The target is a probable 2-oxoglutarate-dependent dioxygenase, At3g49630, from Lamiales.

Target sequence, possibly one domain of the protein: MFVPLLQKNCLNAYHHFHEESFDVHREVTRAVTRLIALALDLNIDFFDQPEILGAPLATLRLLHYEDRISEPDKGIFGAGAHSDFGLITLLATDDVCGLQICKDKDAKPLTWENVPPLKGAFIVNLGDMLERWSNCIFRSTLHRVLGNGQERYSIAYFVEPSHDCVVECLATCQSDKNPPKFPPIISKDYLLQRYKDTHVDIKSYK

Starting nanobody, numbered sequentially along the chain: EVQLVESGGGVVQPGGSLRLSCVASRIDIKTTSMAWYRQTPGNQRDWLATIVTDGTPFYADSVKGRFTVSRDNAKNTVYLQMNSLRPEDTALYYCRDRNYGYWGQGTLVTVSS

Backbone model:
């Protein structure tokens, strides 16, 4: 059950609370993060720690893309290429195409693949904090949105660890041949730095 | 099985100091971050401090400047030096292995007049 926002366009709702819907996001998040923990040779409940997902910073957003046709050659997109800051993002889209991912964000030139809509499924995007945590064993998902002349809607559930979480290269993700690529940082300082970098400059990829 | 054993808790007056110890066995703390938490009745455990493998410490705002975390890898032990203690610091104190998530049993600290 959605709570209608009659004084605002329903497309701008910041929280859609139905008790079952909210529980589904938390359950899917826990399932995905447990799979990530197992893949990294950690205890299955690693991400359940109090400062990680014990008191998570989770934001649900309704995203609306206008009915414009994108012109990538002119830098015109529904949403420009980026990766999310946090741990993971659960994304539910409508049936309008537009989401693209880049499987190899180190390639030159970048190649983009369409992510077709799939009813009843979440798209799981990996965030920059996970990339840092895993010493780049997991790479954050570079993605963009192209418009095709139709309005497009999505619901994004952004999952971040609490501000007090210390992110350091995991012991299972480093070796003599793969030394830590990032110094330790507390989550709140990382997020503050990403906000500063984003507000000062438009970031470009190499 | 990994064991973490906290000690050093007790009763202390406001403004006093205590040093907590966490001795680890069957895990080498030099390869993992170690953290301290505390819990009051009816509340979830609160993070206090983390010391990473290279010795860099991090602190919650509530204890920064009063608490100091340190490690002695040769003794496989992590310490929490608590100064300028306040009644609100009364809690059960735990250490935890940050990479694998093992918990200790806790040591009680009581700050009262």
């Amino acid at each position: 059950m959605f709570v209608p926002l009659l004084q605002k366009n329903c497309l701008n709702a910041y929280h859609h609370f139905h008790e079952e819907s909210f529980d589904v996001h938390r359950e899917v998040t826990r399932a995905v993060t447990r799979l990530i923990a197992l893949a990294l040779d950690l205890n299955i409940d690693f991400f359940d720690q109090p400062e990680i997902l014990g008191a998570p910073l989770a934001t649900l957003r309704l995203l609306h893309y206008e009915d414009r046709i994108s012109e990538p050659d002119k830098g015109i997109f529904g949403a420009g290429a980026h990766s999310d800051f946090g741990l993971i993002t659960l994304l539910a889209t409508d049936d309008v195409c537009g989401l693209q991912i880049c499987k190899d964000k180190d390639a030159k030139p970048l190649t983009w693949e369409n992510v077709p809509p799939l009813k009843g499924a979440f798209i799981v995007n990996l965030g920059d904090m996970l990339e840092r945590w895993s010493n780049c064993i997991f790479r954050s998902t570079l993605h963009r949105v192209l418009g095709n002349g139709q309005e497009r809607y999505s619901i994004a559930y952004f999952v971040e660890p609490s501000h007090d979480c210390v992110v350091e290269c995991l012991a299972t993700c480093q070796s003599d041949k793969n030394p830590p690529k990032f110094p330790p940082i507390i989550s709140k300082d990382y997020l503050l730095q990403r906000y500063k970098d984003t507000h000062v400059d438009i970031k470009s990829y190499k | 099985e990994v064991q973490l054993v906290e000690s050093g808790g007790g009763v202390v007056q406001p403004g006093g100091s205590l040093r907590l110890s966490c001795v680890a066995s069957r895990i080498d703390i030099k390869t993992t971050s170690m953290a301290w938490y505390r819990q009051t009745p009816g509340n979830q455990r609160d993070w206090l401090a983390t010391i990473v493998t290279d010795g860099t410490p991090f602190y919650a705002d509530s204890v920064k400047g009063r608490f100091t975390v340190s490690r002695d890898n040769a003794k496989n032990t992590v310490y929490l030096q608590m100064n300028s203690l306040r009644p609100e610091d009364t809690a059960l104190y735990y250490c935890r292995d940050r990479n694998y998530g093992y918990w200790g049993q806790g040591t009680l600290v009581t700050v009262s007049s």

Every structure and outcome here is a computed prediction, and none has been tested in the lab.

## Round 1: S33T

Binder S33, in CDR1, hydrogen-bonds to target E168. After S33T, how does binding compare with the starting design, our reference?

It is predicted to be comparable, so serine stays. Threonine keeps the hydroxyl and the hydrogen bond, and its extra methyl seems to add little.

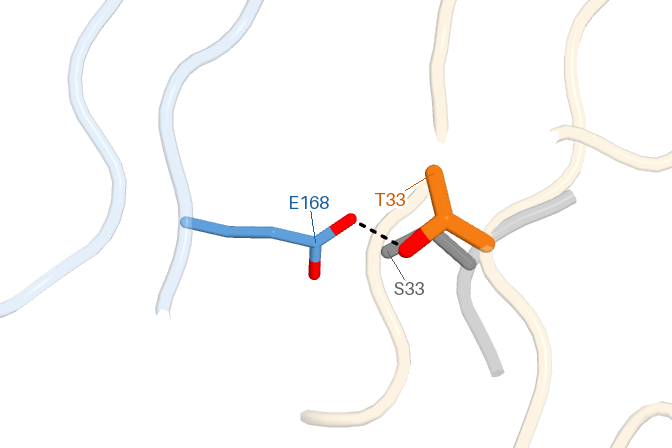
S33T beside target E168, with the old side chain gray, the new one orange and target residues blue. Each close-up shows one of several predicted models, with close polar atoms joined by dashes; the discussion ignores those that don't recur across predictions.

## Round 2: R98T

Binder R98, in CDR3, forms a salt bridge with target E51 and hydrogen bonds with Q49 and the backbone of V166. What would you expect from R98T?

Expect weaker binding, with no reliable pose predicted. Threonine probably lacks the reach and charge to link these parts of the target.

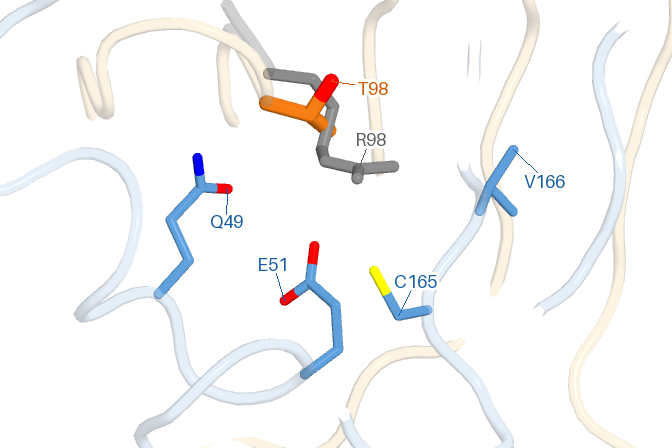
R98T laid onto the earlier pose, with target Q49, E51, C165 and V166.

## Round 3: F58I

Binder F58, in CDR2, rests against target V166, P184, I185 and I186. Is F58I an upgrade?

No, it's a predicted downgrade, and the binder's placement becomes uncertain. Isoleucine is hydrophobic too, but may not cover this patch as a broad, flat ring does.

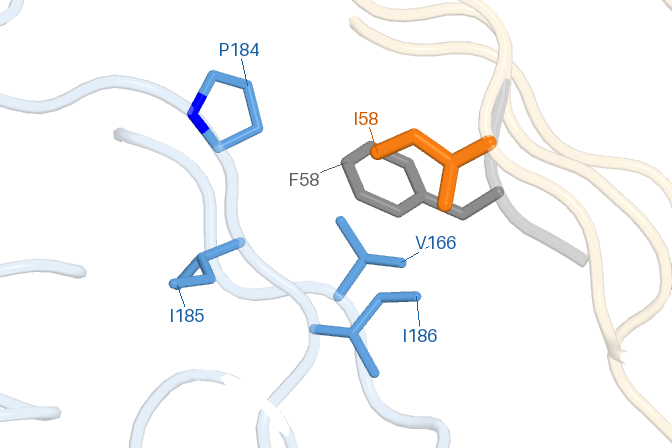
F58I with target V166, P184, I185 and I186.

## Round 4: R98W

R98W puts a large aromatic group in place of the arginine that links target Q49, E51 and V166. How does it compare with the reference?

It is predicted to bind worse, without a convincing pose. Bulk apparently cannot replace a flexible, positively charged hydrogen-bond donor, so R98 stays.

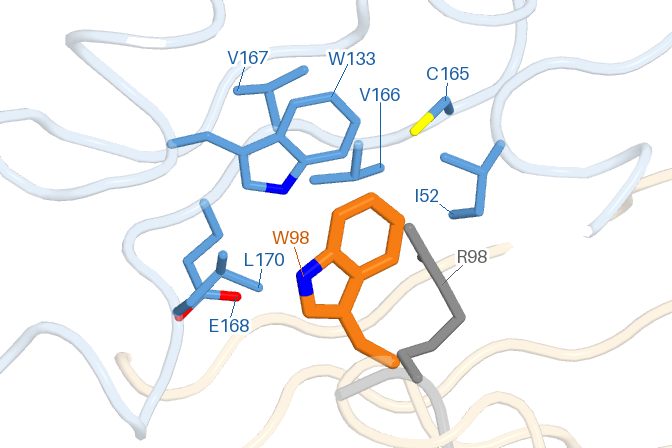
R98W with target I52, W133, C165, V166, V167, E168 and L170.

## Round 5: Y100R

Binder Y100, in CDR3, makes a backbone hydrogen bond to target N43. What should we expect from Y100R?

Expect roughly unchanged binding, so the reference stands. Arginine keeps the same bond, which makes sense for a contact that doesn't use the binder's side chain.

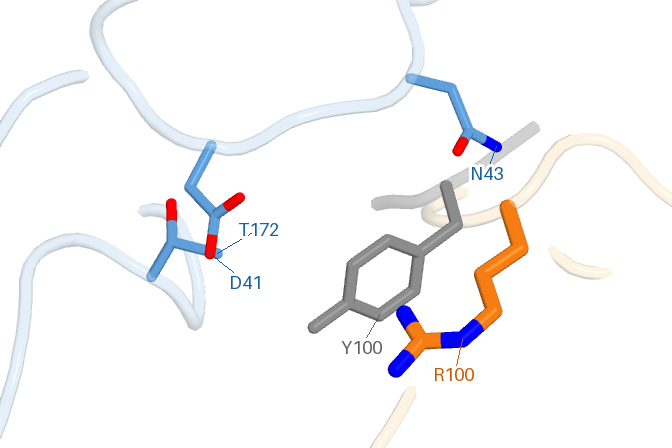
Y100R with target D41, N43 and T172.

## Round 6: Y100T

Y100T places a much smaller side chain at that same backbone contact with target N43. Is it an upgrade?

Yes, it's a predicted upgrade and becomes the reference. Yet T100 only grazes N43, so the contacts don't explain the gain. Perhaps a compact residue suits the loop better than either tyrosine or arginine.

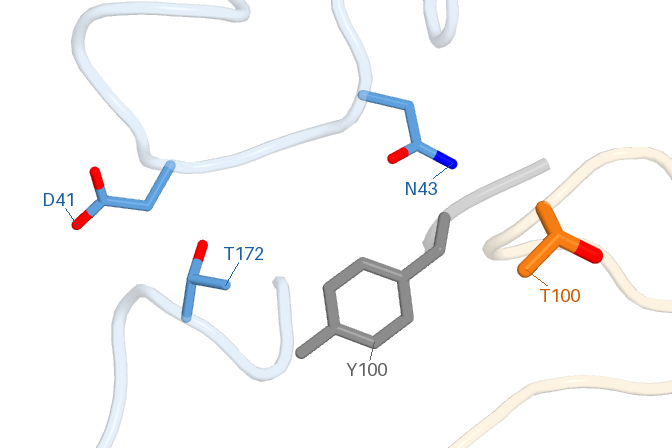
Y100T with target D41, N43 and T172.

## Round 7: T53I

Binder T53, in CDR2, hydrogen-bonds to target E168. With T53I removing its hydroxyl, how does the binder compare?

It is predicted to bind better, and I53 carries forward. Its backbone hydrogen-bonds to E168 while it nestles against target E168 and A171. That added nonpolar contact probably outweighs the loss of some packing between binder R98 and target E51.

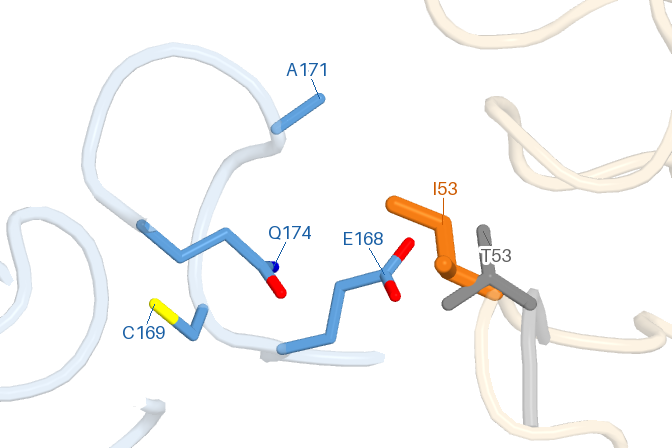
T53I with target E168, C169, A171 and Q174.

## Round 8: S33N

S33N swaps the binder hydroxyl that bonds to target E168 for an amide. What would you expect?

Expect much weaker binding, as the model finds no dependable pose. Asparagine can donate hydrogen bonds, but its length and geometry may be a poor fit where serine and threonine both work.

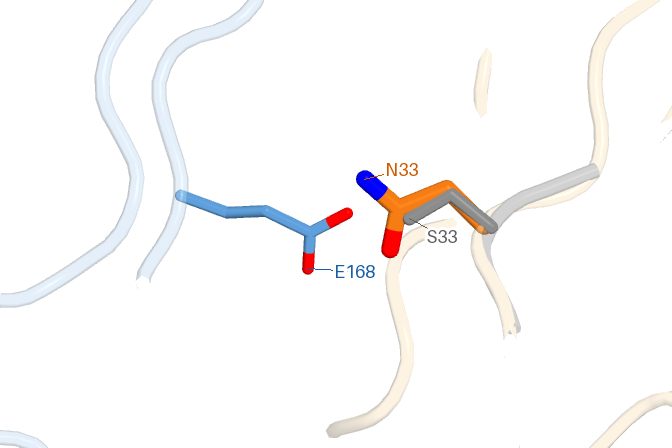
S33N laid onto the earlier pose, with target E168.

## Round 9: I53F/D54Q/R96D/R98E

In CDR2, binder I53 contacts target E168 and A171, and D54 leans on P184. In CDR3, both arginines hydrogen-bond to target Q49 and form salt bridges with E51, and R98 also bonds to V166. Is I53F/D54Q/R96D/R98E an upgrade?

No, it's a large predicted downgrade, with no clear pose. Placing acidic side chains near target E51 plausibly turns attraction into repulsion, though no single mutation can be blamed.

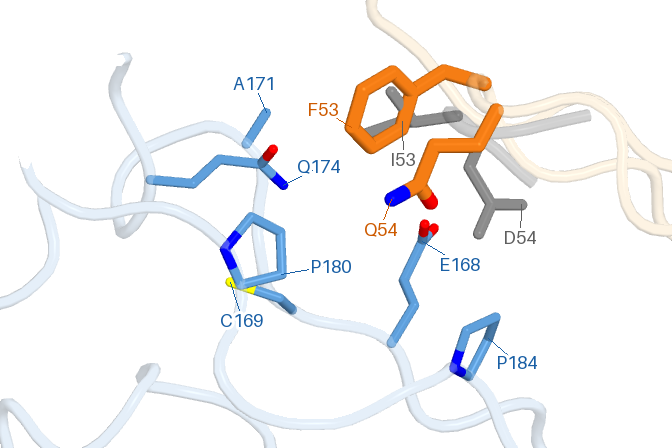
I53F and D54Q laid onto the earlier pose, with target E168, C169, A171, Q174, P180 and P184.

## Round 10: S33H

S33H brings a ring to the binder position that hydrogen-bonds to target E168. How does it compare with the reference?

It is predicted to bind far worse. H33 presses against E168 and bonds to the backbone of target C169, while binder Y37 and N99 gain packing against target E51 and A171, respectively. But E168 loses its hydrogen bonds with both position 33 and the I53 backbone. Those bonds may matter more than the added contacts, and a small hydroxyl residue still looks the best fit.

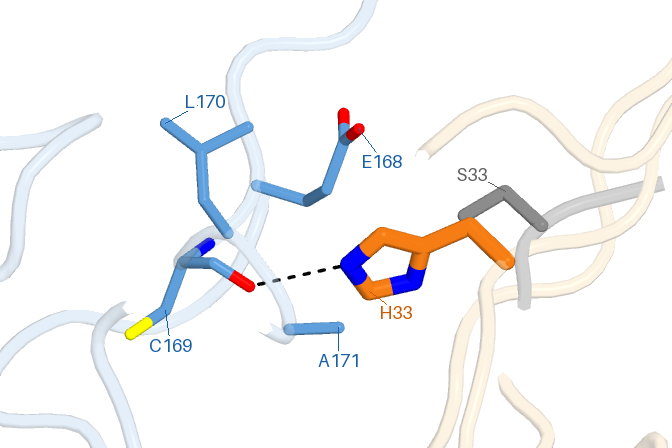
S33H with target E168, C169, L170 and A171.

## Round 11: V52K

Binder V52, in CDR2, sits against target E168 and P184. What would you expect from V52K, which puts a positive charge near that glutamate?

Expect much weaker binding, with the pose left unresolved. A nearby acid doesn't guarantee a salt bridge, and lysine is probably too long for a space that valine fills.

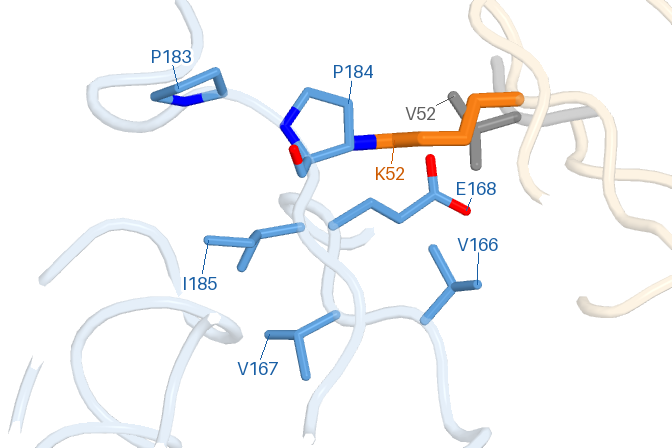
V52K laid onto the earlier pose, with target V166, V167, E168, P183, P184 and I185.

## Round 12: T56S

Binder T56, in CDR2, just brushes target P184. Is T56S an upgrade?

No, it's a sideways move in the prediction, so T56 stays. Serine makes no lasting target contact, and binder F58 loses its packing against target I186. Neither contact appears decisive.

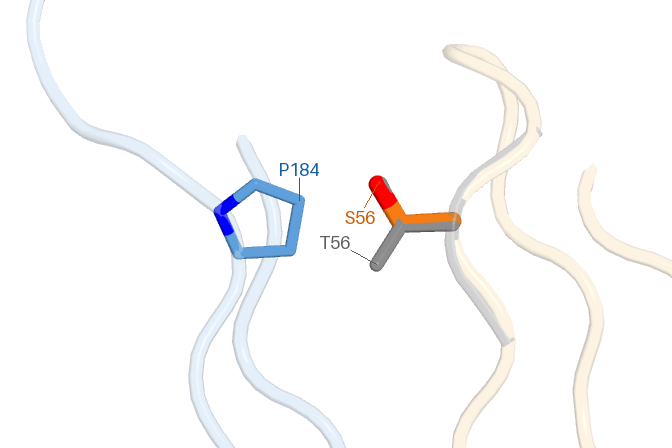
T56S with target P184.

## Round 13: R96P

Binder R96 lies against target Q49, hydrogen-bonds to it and forms a salt bridge with E51. After R96P, how does the binder compare?

It is predicted to bind far worse and cannot be placed reliably. Proline offers neither charge nor a hydrogen-bond donor, and it may also distort the base of CDR3.

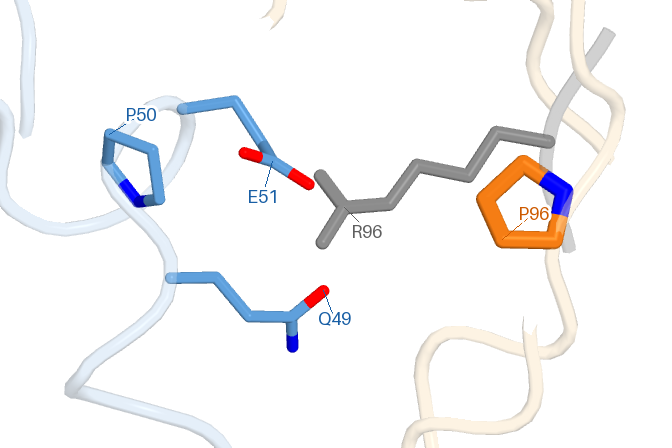
R96P with target Q49, P50 and E51.

## Round 14: I29V/V52T/I53M/N99L

Binder I29, in CDR1, has no consistent target contact. V52 meets target E168 and P184, I53 meets E168 and A171, and N99 in CDR3 skims L42, N43 and F46. What would you expect from I29V/V52T/I53M/N99L?

Expect stronger binding, and all four mutations join the reference. V29 stays off the interface, and T52 keeps valine's contacts with a similar shape. M53 retains the backbone bond to E168 and lies against A171 and Q174, while L99 adds light touches on target Q49 and A171. Binder R98 also gains a salt bridge with E168. That bridge and methionine's reach could both help, but their contributions can't be separated.

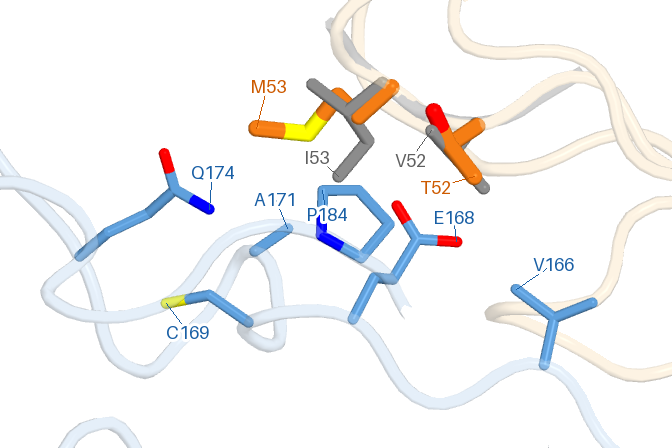
I53M and V52T with target V166, E168, C169, A171, Q174 and P184.

## Round 15: T31I/T50M/M53W/F58I

Binder T31, in CDR1, grazes target A171. In CDR2, T50 rests on target V166, M53 contacts E168, A171 and Q174, and F58 covers V166 and P184 through I186. Is T31I/T50M/M53W/F58I an upgrade?

No, it's a large predicted downgrade, and no trustworthy pose emerges. F58I was already unfavorable alone, making it a likely contributor. The larger side chains may also crowd the interface, but they aren't tested separately.

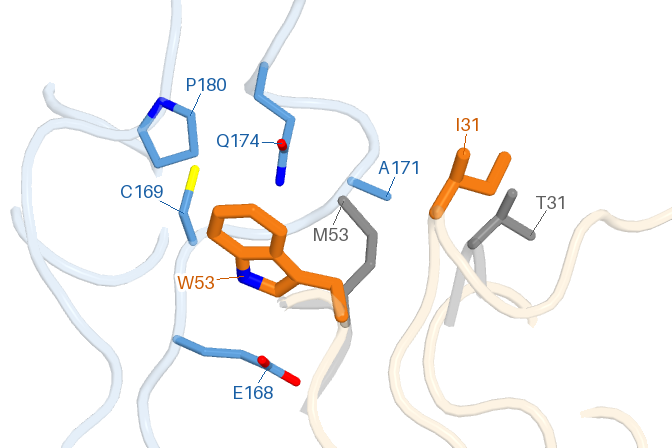
M53W and T31I with target E168, C169, A171, Q174 and P180.

## Round 16: R98I

Binder R98 now forms salt bridges with target E51 and E168, hydrogen-bonds to Q49 and V166, and lies against V166. How does R98I compare with the reference?

It is predicted to bind far worse. The binder adopts a different pose, with I98 against target Y195. Together with the threonine and tryptophan results, this suggests that arginine's charge and reach help hold the original orientation.

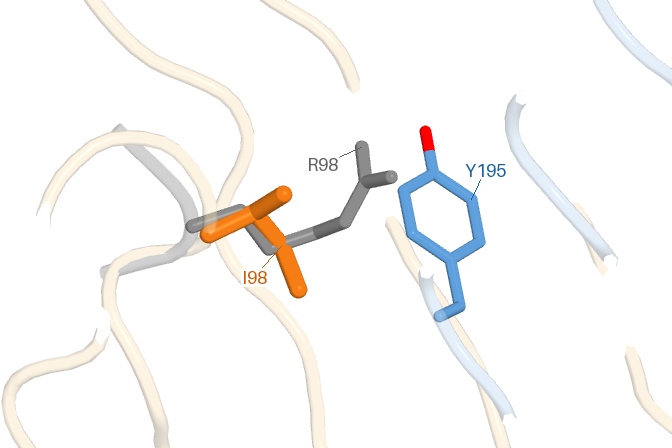
R98I with target Y195, the old binder laid onto the new pose.

## Round 17: T50A

Binder T50 rests against target V166. What would you expect if T50A trimmed it to a methyl group?

Expect much weaker binding. Alanine hardly reaches V166, and binder R98 loses its salt bridge with target E168. Threonine may both fill the space by V166 and support the arrangement around the arginine.

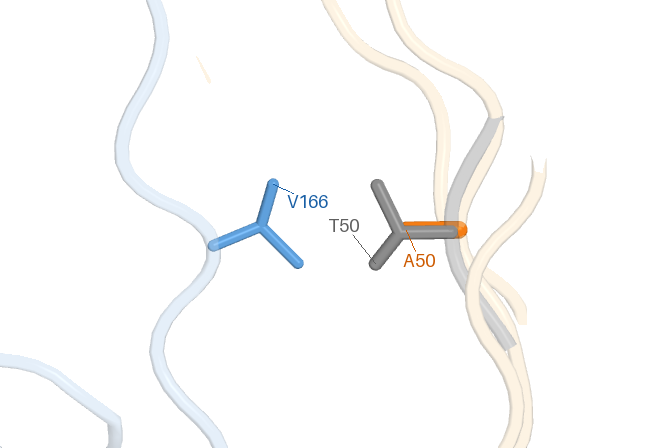
T50A with target V166.

## Round 18: T56S

Binder T56 still makes only glancing contact with target P184. Is T56S an upgrade on the current reference?

No, it's again predicted to be a sideways move, and threonine stays. This time serine keeps the light touch on P184, and the methyl group still appears to matter little.

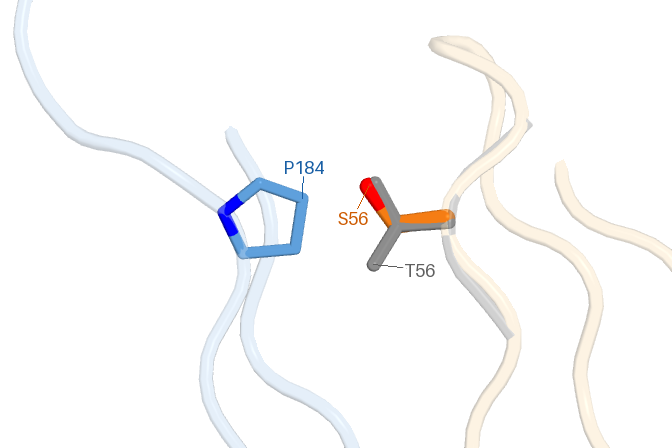
T56S beside target P184.

## What this target wants

The best design comes from round 14 and carries I29V/V52T/T53M/N99L/Y100T relative to the start. It is predicted to bind far better than the starting nanobody, with moderate confidence in the modelled interface.

Final sequence: EVQLVESGGGVVQPGGSLRLSCVASRIDVKTTSMAWYRQTPGNQRDWLATITMDGTPFYADSVKGRFTVSRDNAKNTVYLQMNSLRPEDTALYYCRDRLTGYWGQGTLVTVSS

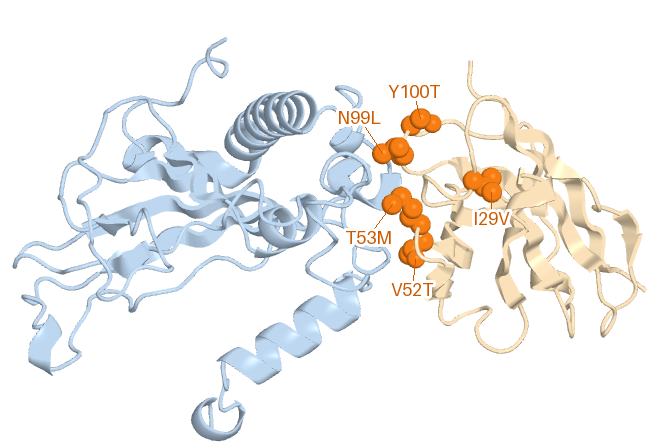
The final complex, with the target pale blue, the binder pale orange and side chains that differ from the start as orange spheres.

The predictions favor arginines at binder positions 96 and 98, facing target Q49 and E51, with R98 also reaching V166 and E168. Every replacement tried at these positions fares worse.

Around target E168, they favor a small hydroxyl residue at binder position 33 and a compact, branched one at 52. Position 53 suits a nonpolar side chain, isoleucine or methionine, that reaches target A171 while its backbone bonds to E168. On the hydrophobic patch formed by target V166 and P184 through I186, they favor phenylalanine at binder position 58, with threonine at 50 beside V166.

The framework contributes too, though it is never mutated: binder Y37 hydrogen-bonds to target E51, W47 lies against D164 and I186, and D61 pairs with K188. At the margins, binder position 56 accepts serine or threonine, and 100 does best with threonine among the residues tried.

The predictions argue against removing either arginine, putting asparagine or histidine at 33 or lysine at 52, shrinking 50 to alanine, and trading the ring at 58 for isoleucine.